# Mutating a nanobody against ribose 1,5-bisphosphate phosphokinase

The target was ribose 1,5-bisphosphate phosphokinase from Pseudomonadota.

Target sequence: MARLIWLTGPSGSGKDSLLNALREAPPDKLVIAHRYITRPADAGGENHVALSEAEFRRREALGLFAISWRAHGLSYALGEEIDHWLARGLNVLVNGSRLHLPIVRQHYGEQLLPLVLQVSPAVLAARLRQRGRES

Starting nanobody, numbered sequentially along the chain: QVQLVETGGGLVQPGGSLRLSCAASGFTFSSSYMGWARQVPGKGLEWVSYILPDDILIYQDSVKGRFTISRDNAKSTVYLQMNSLKPEDTAVYYCATTKTLAILVGEWDSWGQGTQVTVSS

This is the structural model for those sequences.
């Protein structure tokens, strides 16, 4: 069964490095998708599709999202294309947030594969020592 | 020849802890992707956690905060520390490796024999 892979992790967890490696040598039948968000494109650390609130509401009313939700004064959506890709047997990877997992899980159920990235303790310790020197 | 030997399984009560070890040989350990998967009774094989050569750690969300993957390149050994164990963690746990980046269970090419973990009250 095709899976929706929900990739989460803090800034500096190696998430960008993993995504770049996947783009350079993509696994068979994997597509990287982007969320639709009313946050401006230059304001976030994730690579999302930025929409105005007006355009978001228009697409929502036309049924162009598989799911949509509101959080922290912003609007979020997964595009209907994700459902089409999953139905074709393609695995879909989304760079997402753990905060939004409950709503995604409610819709996708067992098709959802939530993964959490972390930096190893050794790398974290080295980063904290460098910050102490810079402070 | 690639060999992966898991140890550390057993019977434990809910809330307990176990540490799994996987001794590896026959390949360049430090540059390989290492991971743990589990076969839950009545379900398919699922990822638990894996560790990349550049120390990126990846967890399935249901074990995050309870399980910790680590490796010792000098001993060619990968570990899985399992804390706060629950009955749904009952499974056969397998160690696995691959030379290329893979996200899904079916993309990994060398597997151990597995070790049984049973969590019951």
């Amino acid at each position: 069964m095709a899976r929706l892979i929900w990739l989460t992790g803090p800034s500096g967890s190696g998430k960008d490095s993993l995504l770049n490696a996947l783009r350079e040598a993509p696994p068979d039948k994997l597509v990287i998708a982007h969320r639709y968000i009313t946050r401006p494109a230059d304001a976030g650390g994730e690579n999302h599709v930025a929409l105005s609130e007006a355009e978001f509401r228009r697409r929502e009313a036309l049924g162009l999202f598989a799911i949509s939700w509101r959080a922290h004064g912003l609007s979020y959506a997964l595009g209907e294309e994700i459902d089409h890709w999953l139905a074709r047997g393609l695995n879909v990877l989304v760079n997402g947030s753990r905060l939004h997992l409950p709503i995604v899980r409610q819709h996708y159920g067992e098709q959802l594969l939530p993964l959490v990235l972390q930096v190893s303790p050794a790398v974290l310790a080295a980063r904290l020592r460098q910050r102490g020197r810079e402070s | 020849q690639v060999q992966l030997v898991e140890t550390g399984g057993g019977l434990v009560q809910p809330g307990g802890s176990l540490r799994l070890s996987c001794a590896a040989s026959g390949f360049t350990f430090s540059s390989s992707y290492m991971g743990w998967a589990r076969q839950v009774p009545g379900k398919g094989l699922e990822w638990v956690s894996y560790i990349l050569p550049d120390d990126i750690l990846i967890y399935q969300d249901s074990v995050k905060g309870r399980f910790t993957i680590s490796r010792d390149n000098a001993k060619s050994t990968v570990y899985l520390q399992m804390n706060s164990l629950k009955p749904e963690d009952t499974a056969v746990y397998y160690c696995a490796t691959t030379k290329t980046l893979a996200i899904l269970v079916g993309e990994w090419d060398s597997w151990g024999q597995g070790t049984q973990v049973t969590v019951s009250s």

All structures and binding effects described here were predicted by a computer model, and none was measured.

Trial 1. Tyr59Phe was predicted to be neutral, so the starting design remained the parent sequence. In the nanobody's CDR2 loop, Tyr59 made a backbone hydrogen bond with target Val116 and packed against target Gln118. Phenylalanine did both, suggesting that the hydroxyl was dispensable. A contact between nanobody Lys64 and Gln118 disappeared at no evident cost.

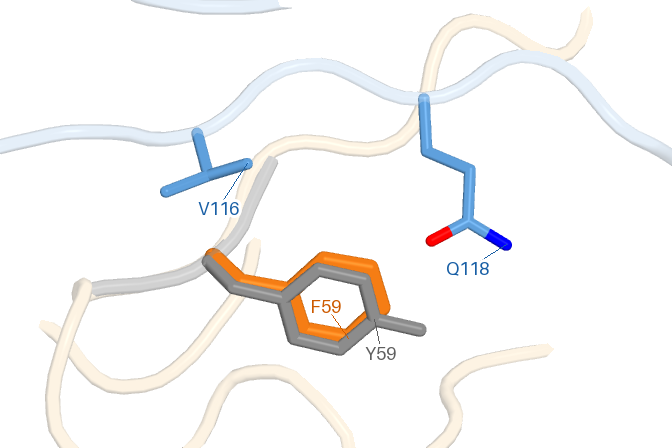
Tyr59Phe beside Val116 and Gln118, with the old side chain in gray, the new one in orange and target residues in blue. Dashes in these pictures mark polar contacts in a single prediction; the text goes by what most predictions agree on, which may be fewer bonds.

Trial 2. Ile58Pro was predicted to destabilize the complex severely and was discarded. Ile58, also in CDR2, had rested on Leu115 and Leu117 of a target β-strand, but the variant could not be placed reliably. Proline's ring restricts the backbone, and it probably distorted a segment that lay along this strand.

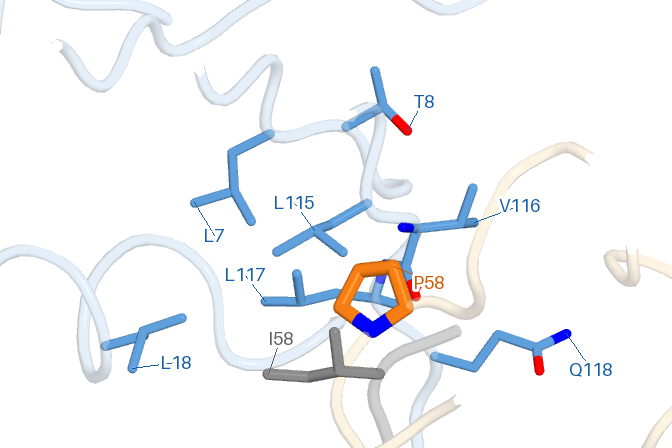
Ile58Pro overlaid on the parent pose, near target Leu18, Leu115 and Leu117.

Trial 3. Leu57Tyr + Tyr59Arg ranked far lower and was dropped. Nanobody Leu57 had formed a backbone hydrogen bond with target Gln118 and packed against Gln118, Val119 and Ser120, while Tyr59 bonded to Val116. The double mutant had no dependable binding mode. Added bulk at 57 or a charge at 59 might have disturbed this strand pairing, but the two could not be separated.

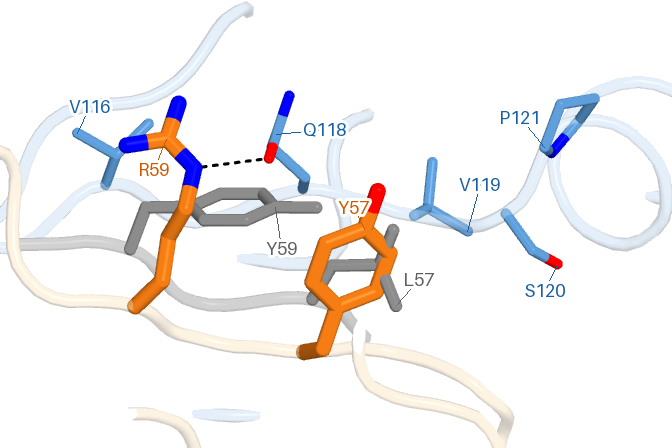
Leu57Tyr + Tyr59Arg beside target Val116, Gln118, Val119 and Ser120.

Trial 4. With Asp55Gly + Leu57Ile, predicted affinity decreased, and the parent sequence was kept. Both CDR2 positions retained their backbone hydrogen bonds. Gly55, however, lacked aspartate's additional hydrogen bond to target Ser120 and its packing on Ser120 and Val123, while Ile57 no longer touched target Val119. Isoleucine branches closer to the backbone than leucine and may have fitted less well, though neither mutation was tested alone.

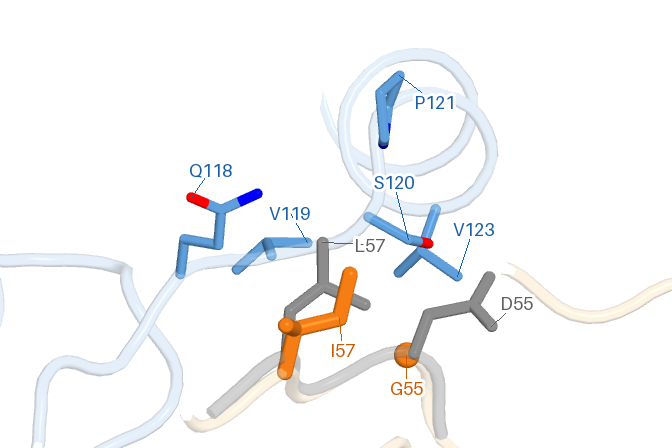
Asp55Gly + Leu57Ile near target Gln118, Val119, Ser120 and Val123.

Trial 5. Ile58Val was computed to be neutral and was not adopted. Despite being one carbon shorter, valine still reached target Leu115 and Leu117. This nonpolar patch apparently allowed some variation in the size of the aliphatic side chain covering it.

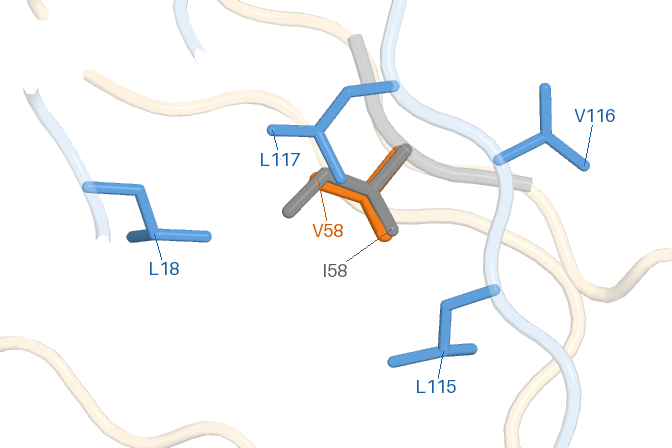
Ile58Val with target Leu18, Leu115, Val116 and Leu117.

Trial 6. Leu52Trp + Ile58Leu was computed to be unfavorable and was rejected. In CDR2, Trp52 packed against target helix residue Leu18, which Leu52 had only grazed, while Leu58 kept target Leu117 but lost Leu115. Elsewhere, nanobody Ile56 lost target Gly14, and framework Asp61 lost its salt bridge to target Arg105. The large indole may have shifted the nanobody, gaining local packing at the expense of other contacts.

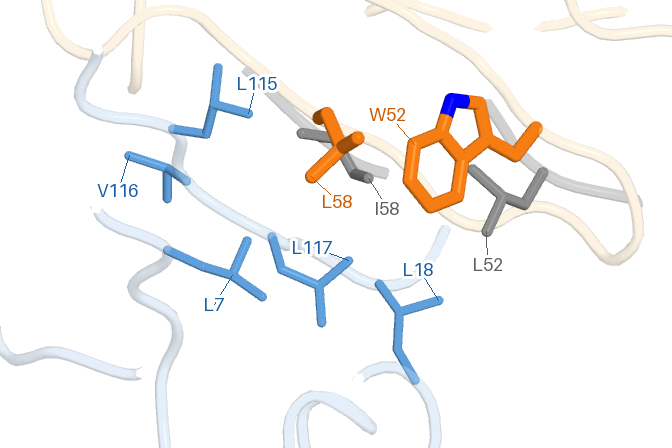
Leu52Trp + Ile58Leu near target Leu18, Leu115 and Leu117.

Trial 7. Ile103Leu was predicted to be beneficial, and this variant became the parent sequence. In the CDR3 loop, Ile103 had contacted target Ile5 and Leu22. Leucine kept Ile5 and exchanged helix residue Leu22 for strand residue Leu93. Because the two side chains are isomers, the gain probably came from shape, with leucine's more distant branch fitting this hydrophobic surface better.

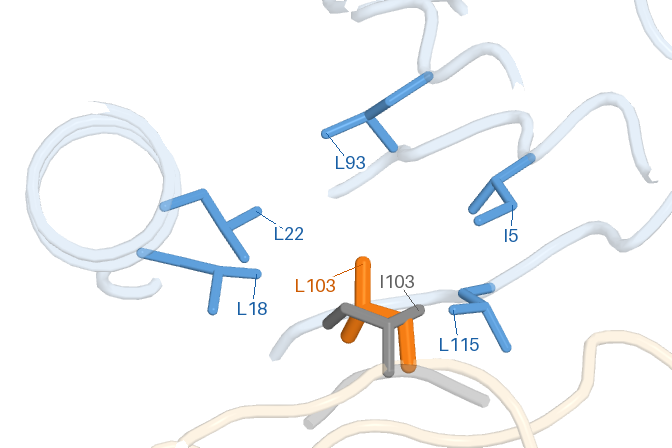
Ile103Leu among target Ile5, Leu18, Leu22 and Leu93.

Trial 8. Ile56Tyr + Tyr59Trp was predicted to be deleterious and was not retained. In CDR2, Tyr56 preserved isoleucine's contacts with target Gly14 and Leu117, reached Val119 and formed a hydrogen bond with Arg127. Trp59 kept the interactions with target Val116 and Gln118, while nanobody Leu57 lost Val119. With more gained than lost, the contacts did not explain the result.

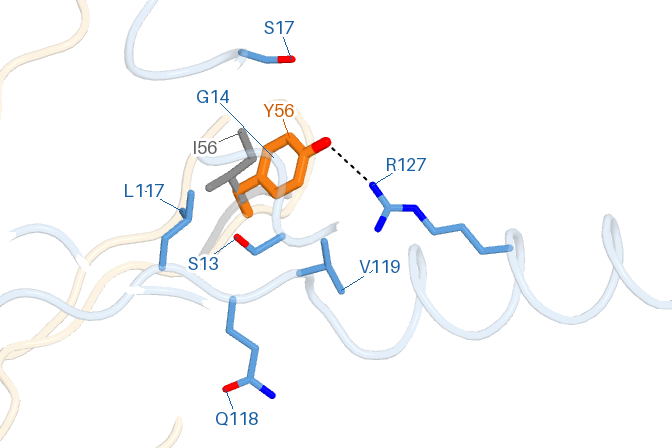
Ile56Tyr near target Gly14, Leu117, Val119 and Arg127.

Trial 9. Thr100Ser left predicted affinity essentially unchanged, and the parent sequence stood. Neither residue made a persistent target contact from this CDR3 position, so removing a methyl group presumably altered little at the interface.

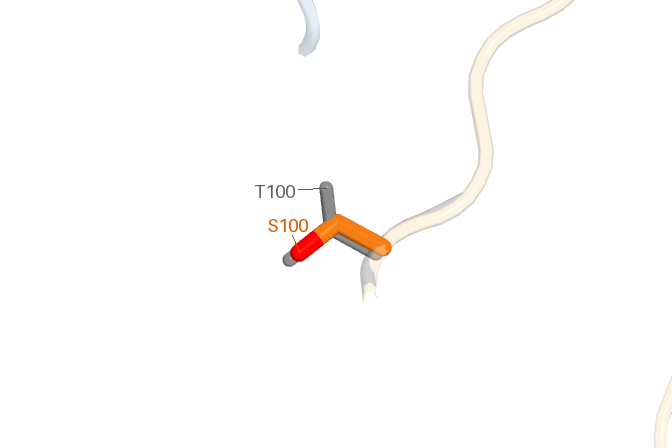
Thr100Ser, with no target residue near enough to be drawn.

Trial 10. Ile58Lys was computed to be strongly unfavorable and was discarded. In the current parent sequence, Ile58 sat against target Leu18, Leu115 and Leu117, whereas the lysine variant found no reliable position on the target. Burying a charged amine among leucines would strip away its water without offering a polar partner, a likely reason for the result.

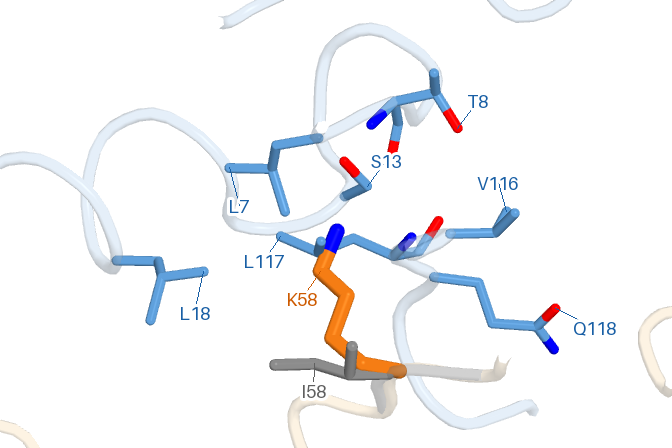
Ile58Lys overlaid on the parent pose, near target Leu7, Leu18 and Leu117.

Trial 11. Tyr59Phe, now in the Leu103 background, ranked about level with the parent sequence and was not adopted. The backbone hydrogen bond to target Val116 and the packing against Gln118 both persisted. As in trial 1, the ring seemed sufficient without its hydroxyl.

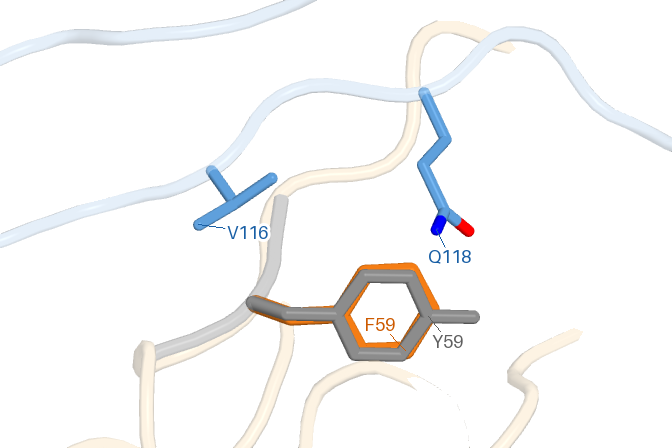
Tyr59Phe in the Leu103 background, beside target Val116 and Gln118.

Trial 12. Predicted affinity fell sharply with Leu103Val, so leucine was retained. Leu103 had packed against target Ile5 and Leu93, but valine held no lasting contact, and neighboring nanobody Leu104 lost target Asn91. Valine was probably too short to anchor this part of CDR3, although it had been long enough at position 58.

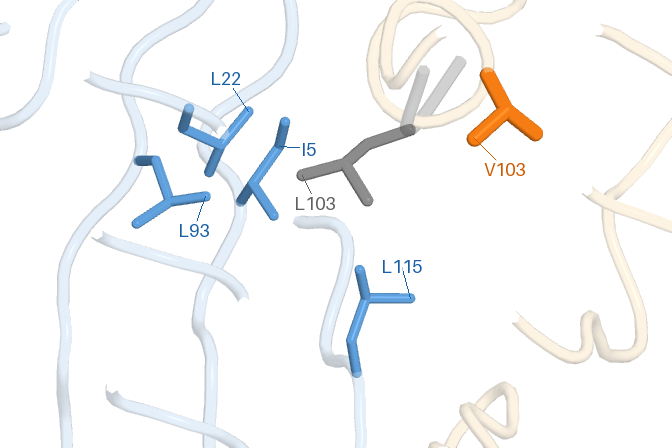
Leu103Val with target Ile5, Leu22, Leu93 and Leu115.

Trial 13. Leu52Gly + Asp55Gly was predicted to stabilize the complex greatly and became the new parent sequence. Gly52 gave up leucine's marginal contact with target Leu18, and Gly55 kept the backbone hydrogen bond to Ser120, by then aspartate's only steady interaction. Framework Trp47 gained packing on target Leu113 and Leu115, while nanobody Ile56 moved from Gly14 to Leu18. Smaller, more flexible residues may have let CDR2 and the framework settle closer. Neither mutation could be credited alone, and Asp55Gly had also been part of the lower-ranking pair in trial 4.

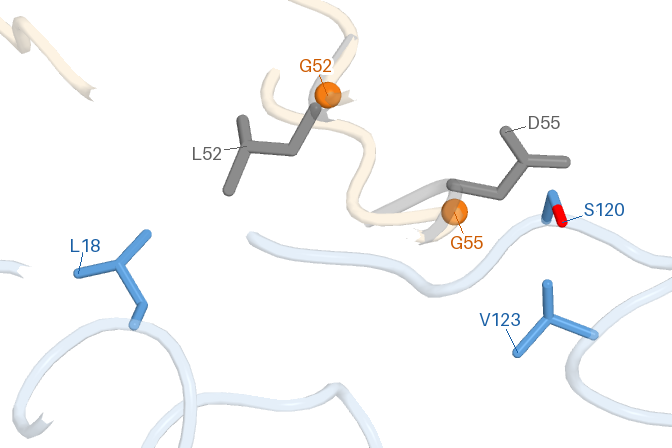
Leu52Gly + Asp55Gly near target Leu18, Ser120 and Val123.

Trial 14. Leu103Gln was predicted to be highly deleterious and was rejected. Leu103 now lay against target Ile5 and Leu18, and replacing it left the model without a credible complex. Glutamine has ample reach, but its polar amide was probably a poor match for these hydrocarbon side chains. Together with trial 12, this suggested that the site needed both length and hydrophobicity.

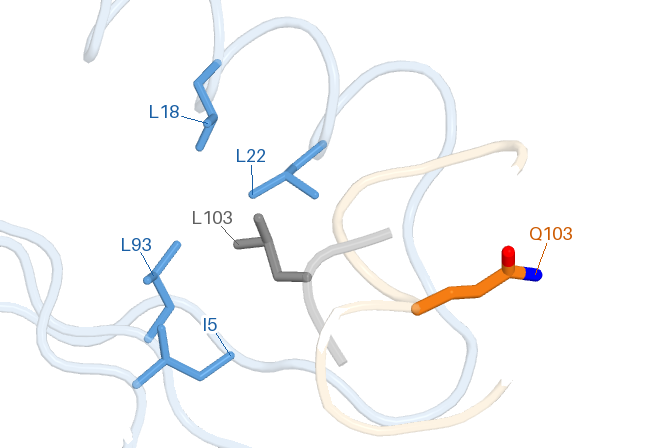
Leu103Gln overlaid on the parent pose, among target Ile5, Leu18, Leu22 and Leu93.

Trial 15. Ile58Asp ranked far below the parent sequence and was dropped. Isoleucine had covered target Leu115 and Leu117, whereas the aspartate variant could not be positioned with confidence. Since lysine had fared similarly, the patch appeared to disfavor charge of either sign.

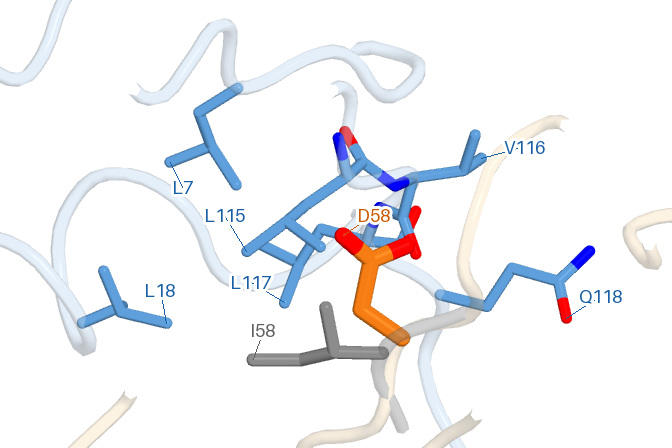
Ile58Asp overlaid on the parent pose, near target Leu18, Leu115 and Leu117.

Trial 16. Leu104Trp caused a large decrease in predicted affinity and was not carried forward. In CDR3, Leu104 had packed against target Arg3, Ile5 and Asn91. Tryptophan kept only Asn91 and picked up Leu30, while nanobody Leu103 lost target Leu18. The indole was probably too large for leucine's place, and accommodating it may have displaced its neighbor.

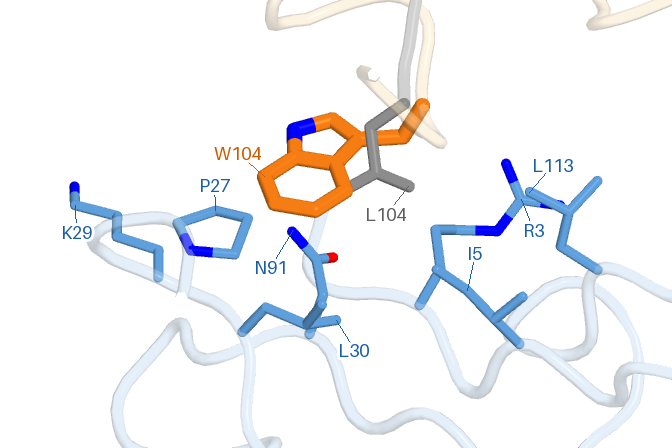
Leu104Trp near target Arg3, Ile5, Leu30 and Asn91.

Trial 17. Leu57Pro was predicted to be strongly destabilizing, and the parent sequence was kept. Leu57 had bonded to the backbone of target Gln118 and packed along Gln118, Val119 and Ser120. No trustworthy pose emerged with proline, which lacks a backbone amide hydrogen and probably interrupted the pairing with the target strand.

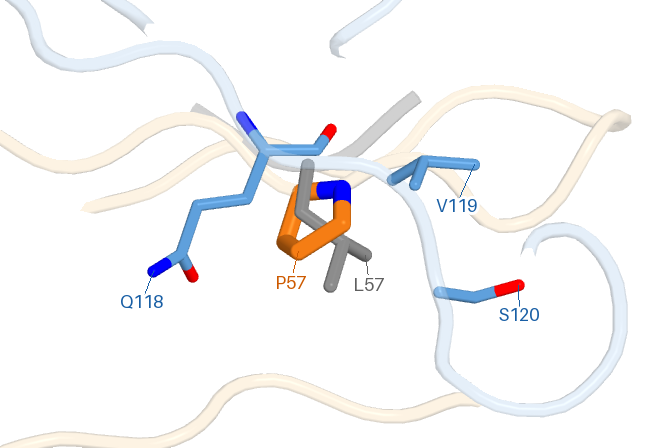
Leu57Pro overlaid on the parent pose, beside target Gln118, Val119 and Ser120.

Trial 18. Ile58Leu was predicted to be neutral and was not adopted. Leucine kept target Leu117 but lost Leu115, and nanobody Leu103 lost target Leu18, with little net effect. This tolerance pointed toward Leu52Trp as the liability in trial 6, although the parent sequence had changed in between.

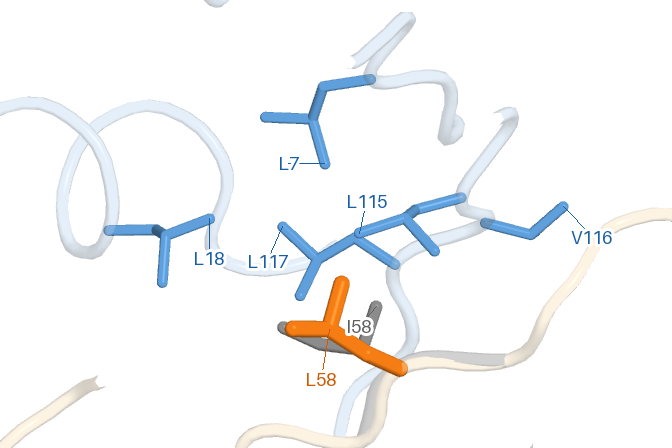
Ile58Leu with target Leu7, Leu18, Leu115 and Leu117.

The best design carried Leu52Gly + Asp55Gly + Ile103Leu, from trials 7 and 13. It ranked far higher than the starting nanobody, and its interface was predicted with confidence.

Final sequence: QVQLVETGGGLVQPGGSLRLSCAASGFTFSSSYMGWARQVPGKGLEWVSYIGPDGILIYQDSVKGRFTISRDNAKSTVYLQMNSLKPEDTAVYYCATTKTLALLVGEWDSWGQGTQVTVSS

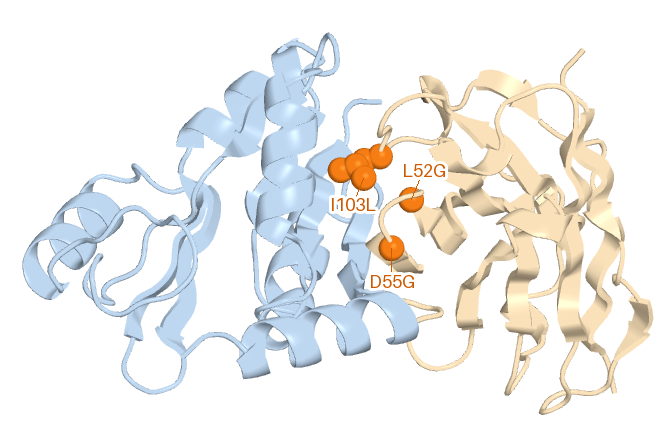
The final complex, with the target in pale blue, the nanobody in pale orange and side chains that differ from the start as orange spheres.

Against this target, the predictions favor a CDR2 that pairs with an exposed strand, through backbone hydrogen bonds from nanobody positions 55, 57 and 59 to target Ser120, Gln118 and Val116. Leucine was preferred at 57, and tyrosine or phenylalanine suited 59. Position 58 needed an aliphatic side chain over target Leu117, with isoleucine, valine and leucine all tolerated. Glycines at 52 and 55 were favored as a pair.

In CDR3, the predictions favor leucine at 103, against target Ile5 and Leu18, and at 104, against Arg3, Ile5 and Asn91. Other nanobody residues supported the modelled interface but were never mutated: Leu101 on target Leu18 and Leu22, Trp47 on Leu113 and Leu115, and Asp61 in salt bridges with Arg98 and Arg105.

The predictions argue against proline at 57 or 58, charge at 58, a short or polar residue at 103, and tryptophan at 104. Larger aromatics at 52, 56, 57 and 59 appeared only in lower-ranking double mutants, so they warrant caution, although their individual effects remained unresolved.